# Antibody swaps against a DNA methyltransferase

The target is methylated-DNA--[protein]-cysteine S-methyltransferase.

Target sequence: MNLKGTKFQIKVWNYLKKIPKGEIRTYLQVAKAIGKPKAHRAVANAIGKNPYAPKIPCHRVIRSDGGLGGYSGRGGIKTKLRLLRSEKVNI

Starting Fv (H: heavy, L: light, target residues unprefixed, each chain numbered sequentially): VH: QVHLQQSGAELLRPGTSVKMSCKASGYTGNIYTYGWTKQRPGHGLEWIGDILLILDEVNYNEKFKGKATLTADKSSSTAYMQFSSLTSEDSAIYYCARRETSLDSDYYKYYWGQGTSVTVSS VL: DIILTQDELSNPVTSGESVSISCRSSKSLVSSNGNNRLNWFLQRPGQSPQLLIYLASNRASGVSDRFSGSGSGTDFTLEISRVKAEDVGVYYCQQYLEFPLTFGGGTKLEIK

A model of the two together, with the target as the first chain:
Amino acid sequence: MNLKGTKFQIKVWNYLKKIPKGEIRTYLQVAKAIGKPKAHRAVANAIGKNPYAPKIPCHRVIRSDGGLGGYSGRGGIKTKLRLLRSEKVNI
Amino acid sequence: QVHLQQSGAELLRPGTSVKMSCKASGYTGNIYTYGWTKQRPGHGLEWIGDILLILDEVNYNEKFKGKATLTADKSSSTAYMQFSSLTSEDSAIYYCARRETSLDSDYYKYYWGQGTSVTVSS
Amino acid sequence: DIILTQDELSNPVTSGESVSISCRSSKSLVSSNGNNRLNWFLQRPGQSPQLLIYLASNRASGVSDRFSGSGSGTDFTLEISRVKAEDVGVYYCQQYLEFPLTFGGGTKLEIK
Repeated sequence: MNLKGTKFQIKVWNYLKKIPKGEIRTYLQVAKAIGKPKAHRAVANAIGKNPYAPKIPCHRVIRSDGGLGGYSGRGGIKTKLRLLRSEKVNI
Repeated sequence: QVHLQQSGAELLRPGTSVKMSCKASGYTGNIYTYGWTKQRPGHGLEWIGDILLILDEVNYNEKFKGKATLTADKSSSTAYMQFSSLTSEDSAIYYCARRETSLDSDYYKYYWGQGTSVTVSS
Repeated sequence: DIILTQDELSNPVTSGESVSISCRSSKSLVSSNGNNRLNWFLQRPGQSPQLLIYLASNRASGVSDRFSGSGSGTDFTLEISRVKAEDVGVYYCQQYLEFPLTFGGGTKLEIK
């Protein structure tokens, strides 16, 4: 799949592809994983601009306080929750 | 604040059915479940199941599958639990609880009703 | 099913003391993002349960800072400082990592 976006967006999205089905990460964990631990706000923005959902699984990223965060894919937060529940993730 | 009002105490015969209600009022979040919990004296708290309204997903403790039926009516903000084939083992207090998690990520809300006492007597 | 074990307190607690209540899980409660999926509830005599702690260590809204949750994996503790008469009741831990959701057997707190 040829990803189209900024270098930063592509780095974020490539990491998201590595998150296994049934697992979740926090936005901070994504930022750390791409070597930008202080960029969690920019990471959240990049995740929110993912045009490849759900193939690039941005639904697997939630807030560190347990909140779902947003979802920019079709169907919004309801779709995020449906995807997580189908993967047997309890929120 | 959400307030949960459960239906009144029930005195029932073995072999019958009962349907309990749990009506929510007040301001509510977007993502919530209604869960049901059994409490008999000396047995603590036992989770029966829950219903996740936004997805119409019901999850049962296997022990209560076929025994309990969970439903909800979004328009009346009311959750229901029906128990079938009552026995003396079903005599307990039944609590409904509403768990909210949402877009308001800074906090986790968990509201309990006052309980419904069920007594099954021969 | 995940089994949660809570020890009994040996004796009633003196008002003003601190107390620790344990909860041990048969399986790690750590989810894939590092959260521990454990709640603590208090049920006062004649009342419904009340949420005290979620995610093992987060106090619920309106809960006194005398209550503190800690632990990770399989071993969890609820600490209650400066115990008051209003703290009397049964404390339950609950896991919400996987279905069925399960509760510990409860730990009764009494004041002498």

All structures and outcomes here come from a prediction model, and real binding may differ.

## Design 1

Swapping L:asparagine 35 to valine and L:tyrosine 96 to aspartate is computed to be unfavorable. In CDR-L1, L:Val35 gives up a slight contact with Ser64. In CDR-L3, L:Asp96 gains a backbone hydrogen bond to Asn90, but L:Arg37 loses its own bond to that residue, which may be the costlier change.

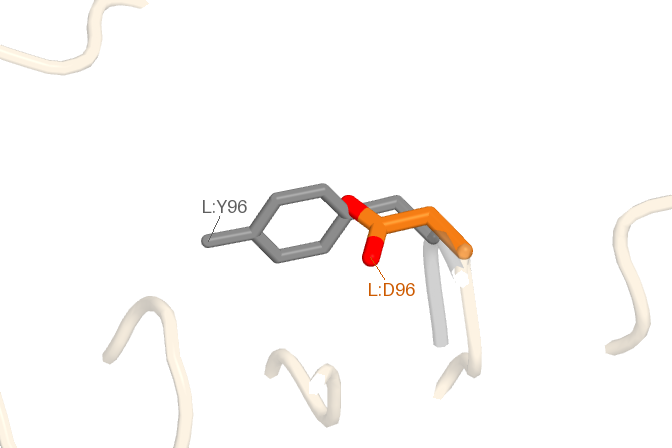
L:Tyr96 to aspartate, with the old side chain gray and the new orange; target residues, blue in these close-ups, are too distant to appear. In every panel, a dashed line is a polar contact in that particular model; the description keeps to bonds found in a majority of the models.

## Design 2

With H:leucine 52 to glutamate, H:isoleucine 54 to tyrosine, H:serine 102 to histidine and L:asparagine 33 to glutamine, predicted binding is far weaker. The model cannot place the antibody reliably, so I can only read the old contacts. H:Leu52 and H:Ile54 of CDR-H2 lie against the helix bearing Lys78, Leu81 and Arg85, while L:Asn33 rests on Ile24, Arg25 and Thr26. Both patches may be disturbed.

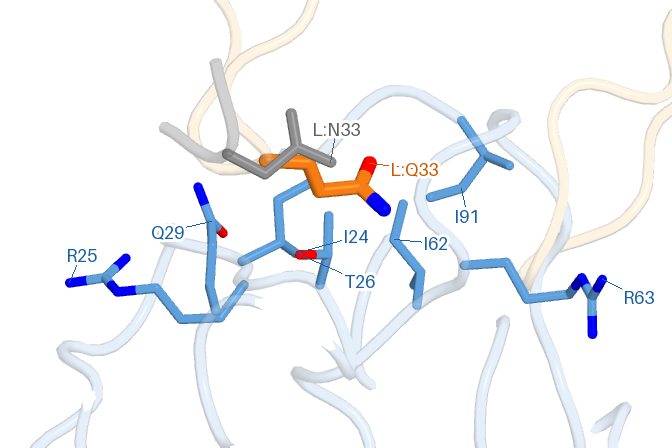
L:Asn33 to glutamine, overlaid on the earlier pose near Ile24, Arg25, Thr26 and Gln29.

## Design 3

This design changes H:isoleucine 31 to leucine, H:leucine 52 to isoleucine, H:serine 102 to asparagine and L:serine 32 to aspartate, and is expected to be a much weaker binder. Its placement is uncertain. The first two swaps reshape side chains that meet Leu81. The last replaces a serine bonded to the Ile24 backbone with an acid beside Glu23, a plausible repulsion, though no swap is isolated.

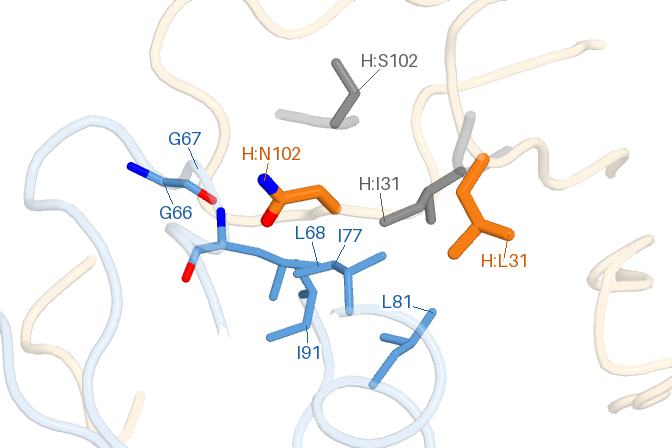
H:Ile31 to leucine and H:Ser102 to asparagine, superimposed on the earlier pose near Gly67, Leu68, Ile77 and Leu81.

## Design 4

Together, H:glutamate 57 to glutamine, H:asparagine 59 to alanine, H:serine 105 to alanine and L:asparagine 33 to tyrosine are predicted to be severely damaging. No dependable binding mode emerges. Glutamine lacks the charge for H:Glu57's salt bridge to Arg85, and tyrosine may crowd the Ile24 loop. The alanines replace residues with only marginal contacts.

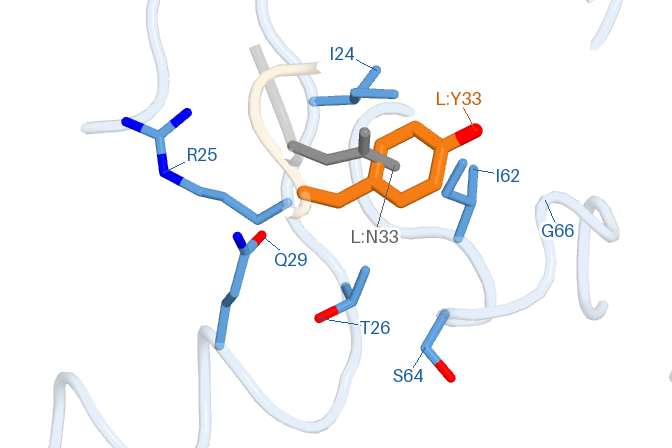
L:Asn33 to tyrosine, with Ile24, Arg25, Thr26 and Gln29.

## Design 5

After H:leucine 55 to aspartate, H:serine 105 to histidine, L:asparagine 33 to arginine and L:leucine 97 to valine, the antibody is far less likely to bind, by the model. The complex is again unresolved. H:Leu55 normally lies across Lys78, Leu81, Arg82 and Arg85, a greasy contact that aspartate would struggle to replace. L:Arg33 would also bring positive charge toward Arg25.

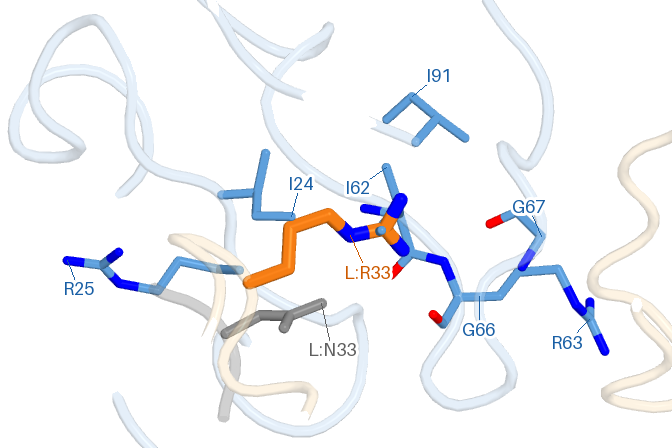
L:Asn33 to arginine, set onto the earlier pose near Ile24, Arg25 and Arg63.

## Design 6

Predicted binding is much weaker with H:isoleucine 54 to tryptophan, L:arginine 37 to serine, L:glutamate 98 to asparagine and L:phenylalanine 99 to tryptophan. Without a trustworthy pose, the reasons are guesses. Serine is probably too short to reach the Asn90 backbone and Ile91 as L:Arg37 does, and the tryptophans add bulk where H:Ile54 meets Lys78 and L:Phe99 meets Arg85 and Asn90.

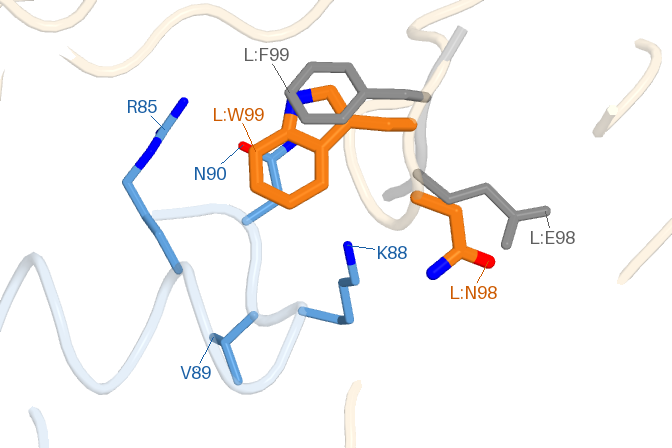
L:Phe99 to tryptophan and L:Glu98 to asparagine, near Arg85, Lys88, Val89 and Asn90.

## Design 7

Changing H:asparagine 59 to alanine and H:threonine 101 to valine is computed to be unfavorable. H:Ala59 loses a glancing contact with Arg85, and H:Val101 in CDR-H3 grazes Leu68 instead of Gly66. H:Ile31 picks up Ile77, and a backbone bond to Asn90 passes from L:Leu97 to L:Tyr96. These small shifts do not clearly explain the decline.

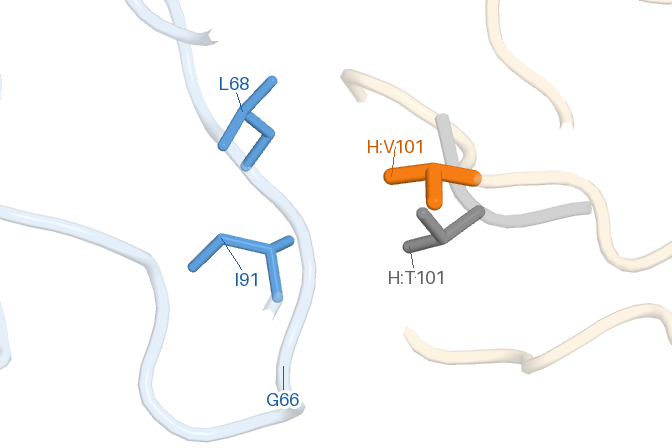
H:Thr101 to valine, with Gly66, Leu68 and Ile91.

## Design 8

The pair H:aspartate 106 to glutamate and L:asparagine 35 to serine is predicted to be tolerated, without gain. H:Asp106 sits near the like-charged Asp65, whereas glutamate makes no lasting contact. L:Ser35 leaves Ser64, and H:Ile31 gains Ile77. The starting design remains the current lead.

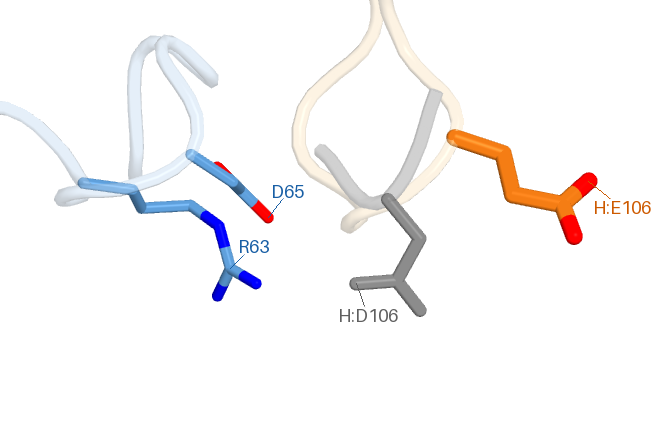
H:Asp106 to glutamate, beside Arg63 and Asp65.

## Design 9

A single swap, L:asparagine 33 to aspartate, is expected to give a stronger binder, and this becomes the current lead. Aspartate keeps the Ile24 contact and the backbone hydrogen bond to Gln29, though it lies less closely against Arg25 and Thr26. I suspect a negative charge of unchanged size suits the neighborhood of Arg25, but no salt bridge appears.

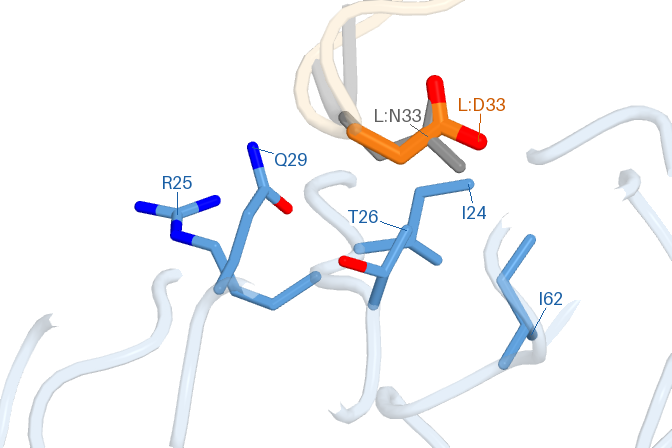
L:Asn33 to aspartate, with Ile24, Arg25, Thr26 and Gln29.

## Design 10

With H:leucine 55 to proline and L:asparagine 58 to histidine, binding is less likely than for the current lead, by the model. The antibody docks differently: H:Pro55 leaves the Lys78 helix for Ile24, Arg25, Thr26 and Gln29. In CDR-L2, L:His58 loses only a faint contact with Asp65, so I lean toward the lost leucine as the cause.

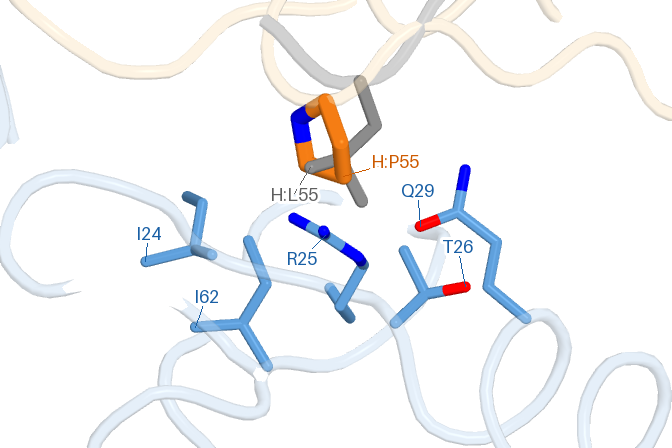
H:Leu55 to proline, with the old binder laid onto the new pose near Ile24, Arg25, Thr26 and Gln29.

## Design 11

Swapping H:leucine 103 to glutamate leaves predicted binding essentially unchanged. This CDR-H3 residue trades a hydrophobic contact with Ile77 for one with Gly69, so leucine seems dispensable here. The current lead stands.

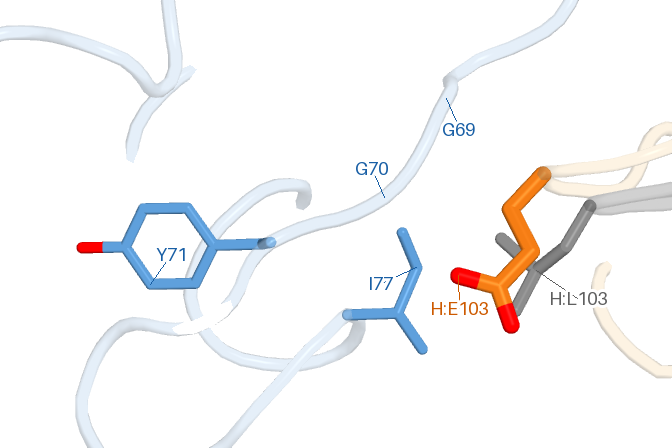
H:Leu103 to glutamate, near Gly69, Gly70, Tyr71 and Ile77.

## Design 12

Combining H:threonine 33 to glutamate, H:threonine 101 to tyrosine, H:leucine 103 to glutamate and H:aspartate 106 to alanine is predicted to be advantageous, and all four carry forward.

In CDR-H1, H:Glu33 forms a salt bridge with Arg85 where threonine made no lasting contact. H:Tyr101 replaces a brush with Gly67 by laying its ring against Leu68 and Leu81 and hydrogen bonding to Arg85, which H:Leu52 and H:Leu55 no longer press against. H:Ser102 and H:Glu103 pair backbone to backbone with Leu68 and Gly69. H:Ala106 escapes Asp65's like charge but forfeits a salt bridge that the aspartate makes with Arg63 in the previous lead.

Since H:Glu103 alone was neutral, the gain presumably needs at least one of the other swaps.

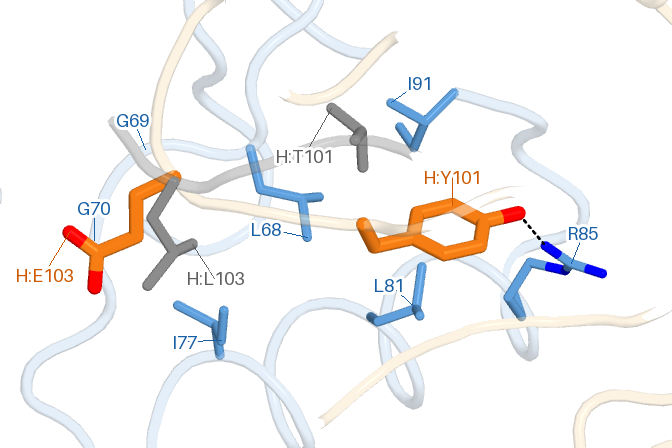
H:Leu103 to glutamate and H:Thr101 to tyrosine, with Leu68, Gly69, Ile77, Leu81 and Arg85.

## Design 13

Predicted binding is stronger with L:valine 30 to leucine and L:glutamate 98 to threonine, making this the current lead. The contacts do not say why. L:Leu30, like the valine, has no persistent contact with the target, and L:Thr98 only skims Asn90, as the glutamate did.

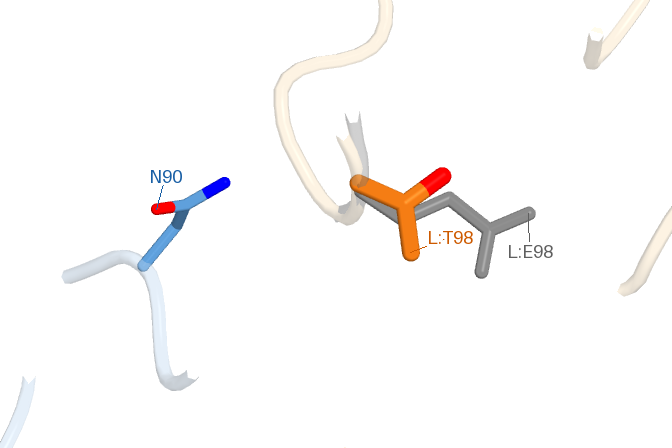
L:Glu98 to threonine, beside Asn90.

## Design 14

Swapping H:leucine 52 to tyrosine and L:threonine 98 to serine is expected to give a weaker binder. H:Tyr52 lies against Arg85 and hydrogen bonds to it, and L:Phe99 gains contact there too. But Arg85 loses its bonds to H:Glu33 and H:Tyr101, and H:Leu55 leaves Lys78. The new ring seems to displace better partners, although L:Ser98, still skimming Asn90, may contribute.

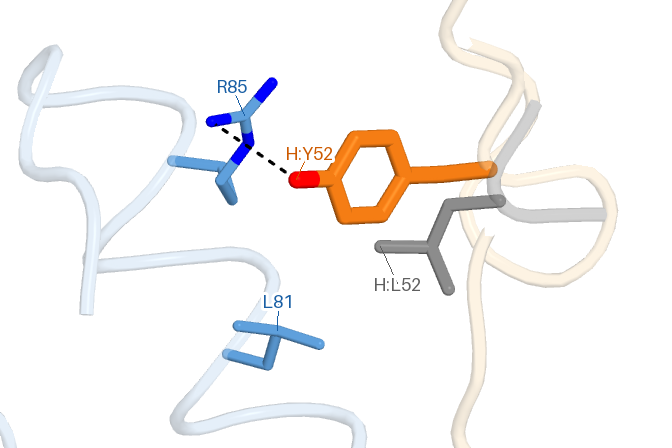
H:Leu52 to tyrosine, with Leu81 and Arg85.

## Design 15

The swaps H:tyrosine 107 to phenylalanine and L:threonine 98 to leucine are computed to be about neutral. Neither ring at H:107 engages the target, and L:Leu98 stays at the fringe of Asn90. H:Leu55 loses its Lys78 contact at little apparent cost. The current lead is kept.

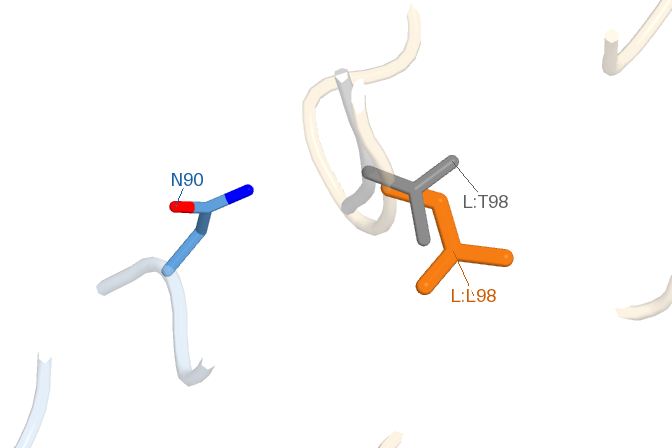
L:Thr98 to leucine, beside Asn90.

## What the target wants

Design 13 is the best overall, with a confidently modelled interface and predicted binding far stronger than at the start. It carries H:Glu33, H:Tyr101, H:Glu103, H:Ala106, L:Leu30, L:Asp33 and L:Thr98.

Final sequence: VH: QVHLQQSGAELLRPGTSVKMSCKASGYTGNIYEYGWTKQRPGHGLEWIGDILLILDEVNYNEKFKGKATLTADKSSSTAYMQFSSLTSEDSAIYYCARREYSEDSAYYKYYWGQGTSVTVSS VL: DIILTQDELSNPVTSGESVSISCRSSKSLLSSDGNNRLNWFLQRPGQSPQLLIYLASNRASGVSDRFSGSGSGTDFTLEISRVKAEDVGVYYCQQYLTFPLTFGGGTKLEIK

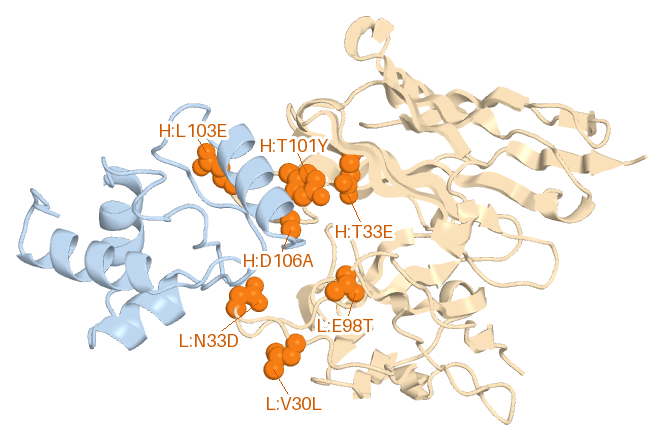
The final complex, target pale blue and binder pale orange, with side chains that differ from the start as orange spheres.

On the target's helix, the predictions favor aliphatic side chains at H:31, H:54 and H:55, covering Ile77, Lys78, Leu81 and Arg82. They favor acids at H:33 and H:57 for Arg85, with H:Tyr101 linking that arginine to Leu68 and Leu81. H:102 and H:103 bond to Leu68 and Gly69 through backbone, and H:103 accepts leucine or glutamate.

In the light chain, they favor small polar residues against the Ile24 loop: serine at L:32 and aspartate at L:33, the only gain traced to a single swap. L:Arg37, L:Tyr96, L:Leu97 and L:Phe99 hold the end of the target around Asn90 and Ile91.

The predictions argue against larger residues at L:33, aspartate or proline at H:55, shortening L:Arg37, and crowding Arg85 from H:52. Each of these warnings comes from combined swaps, so none is established alone.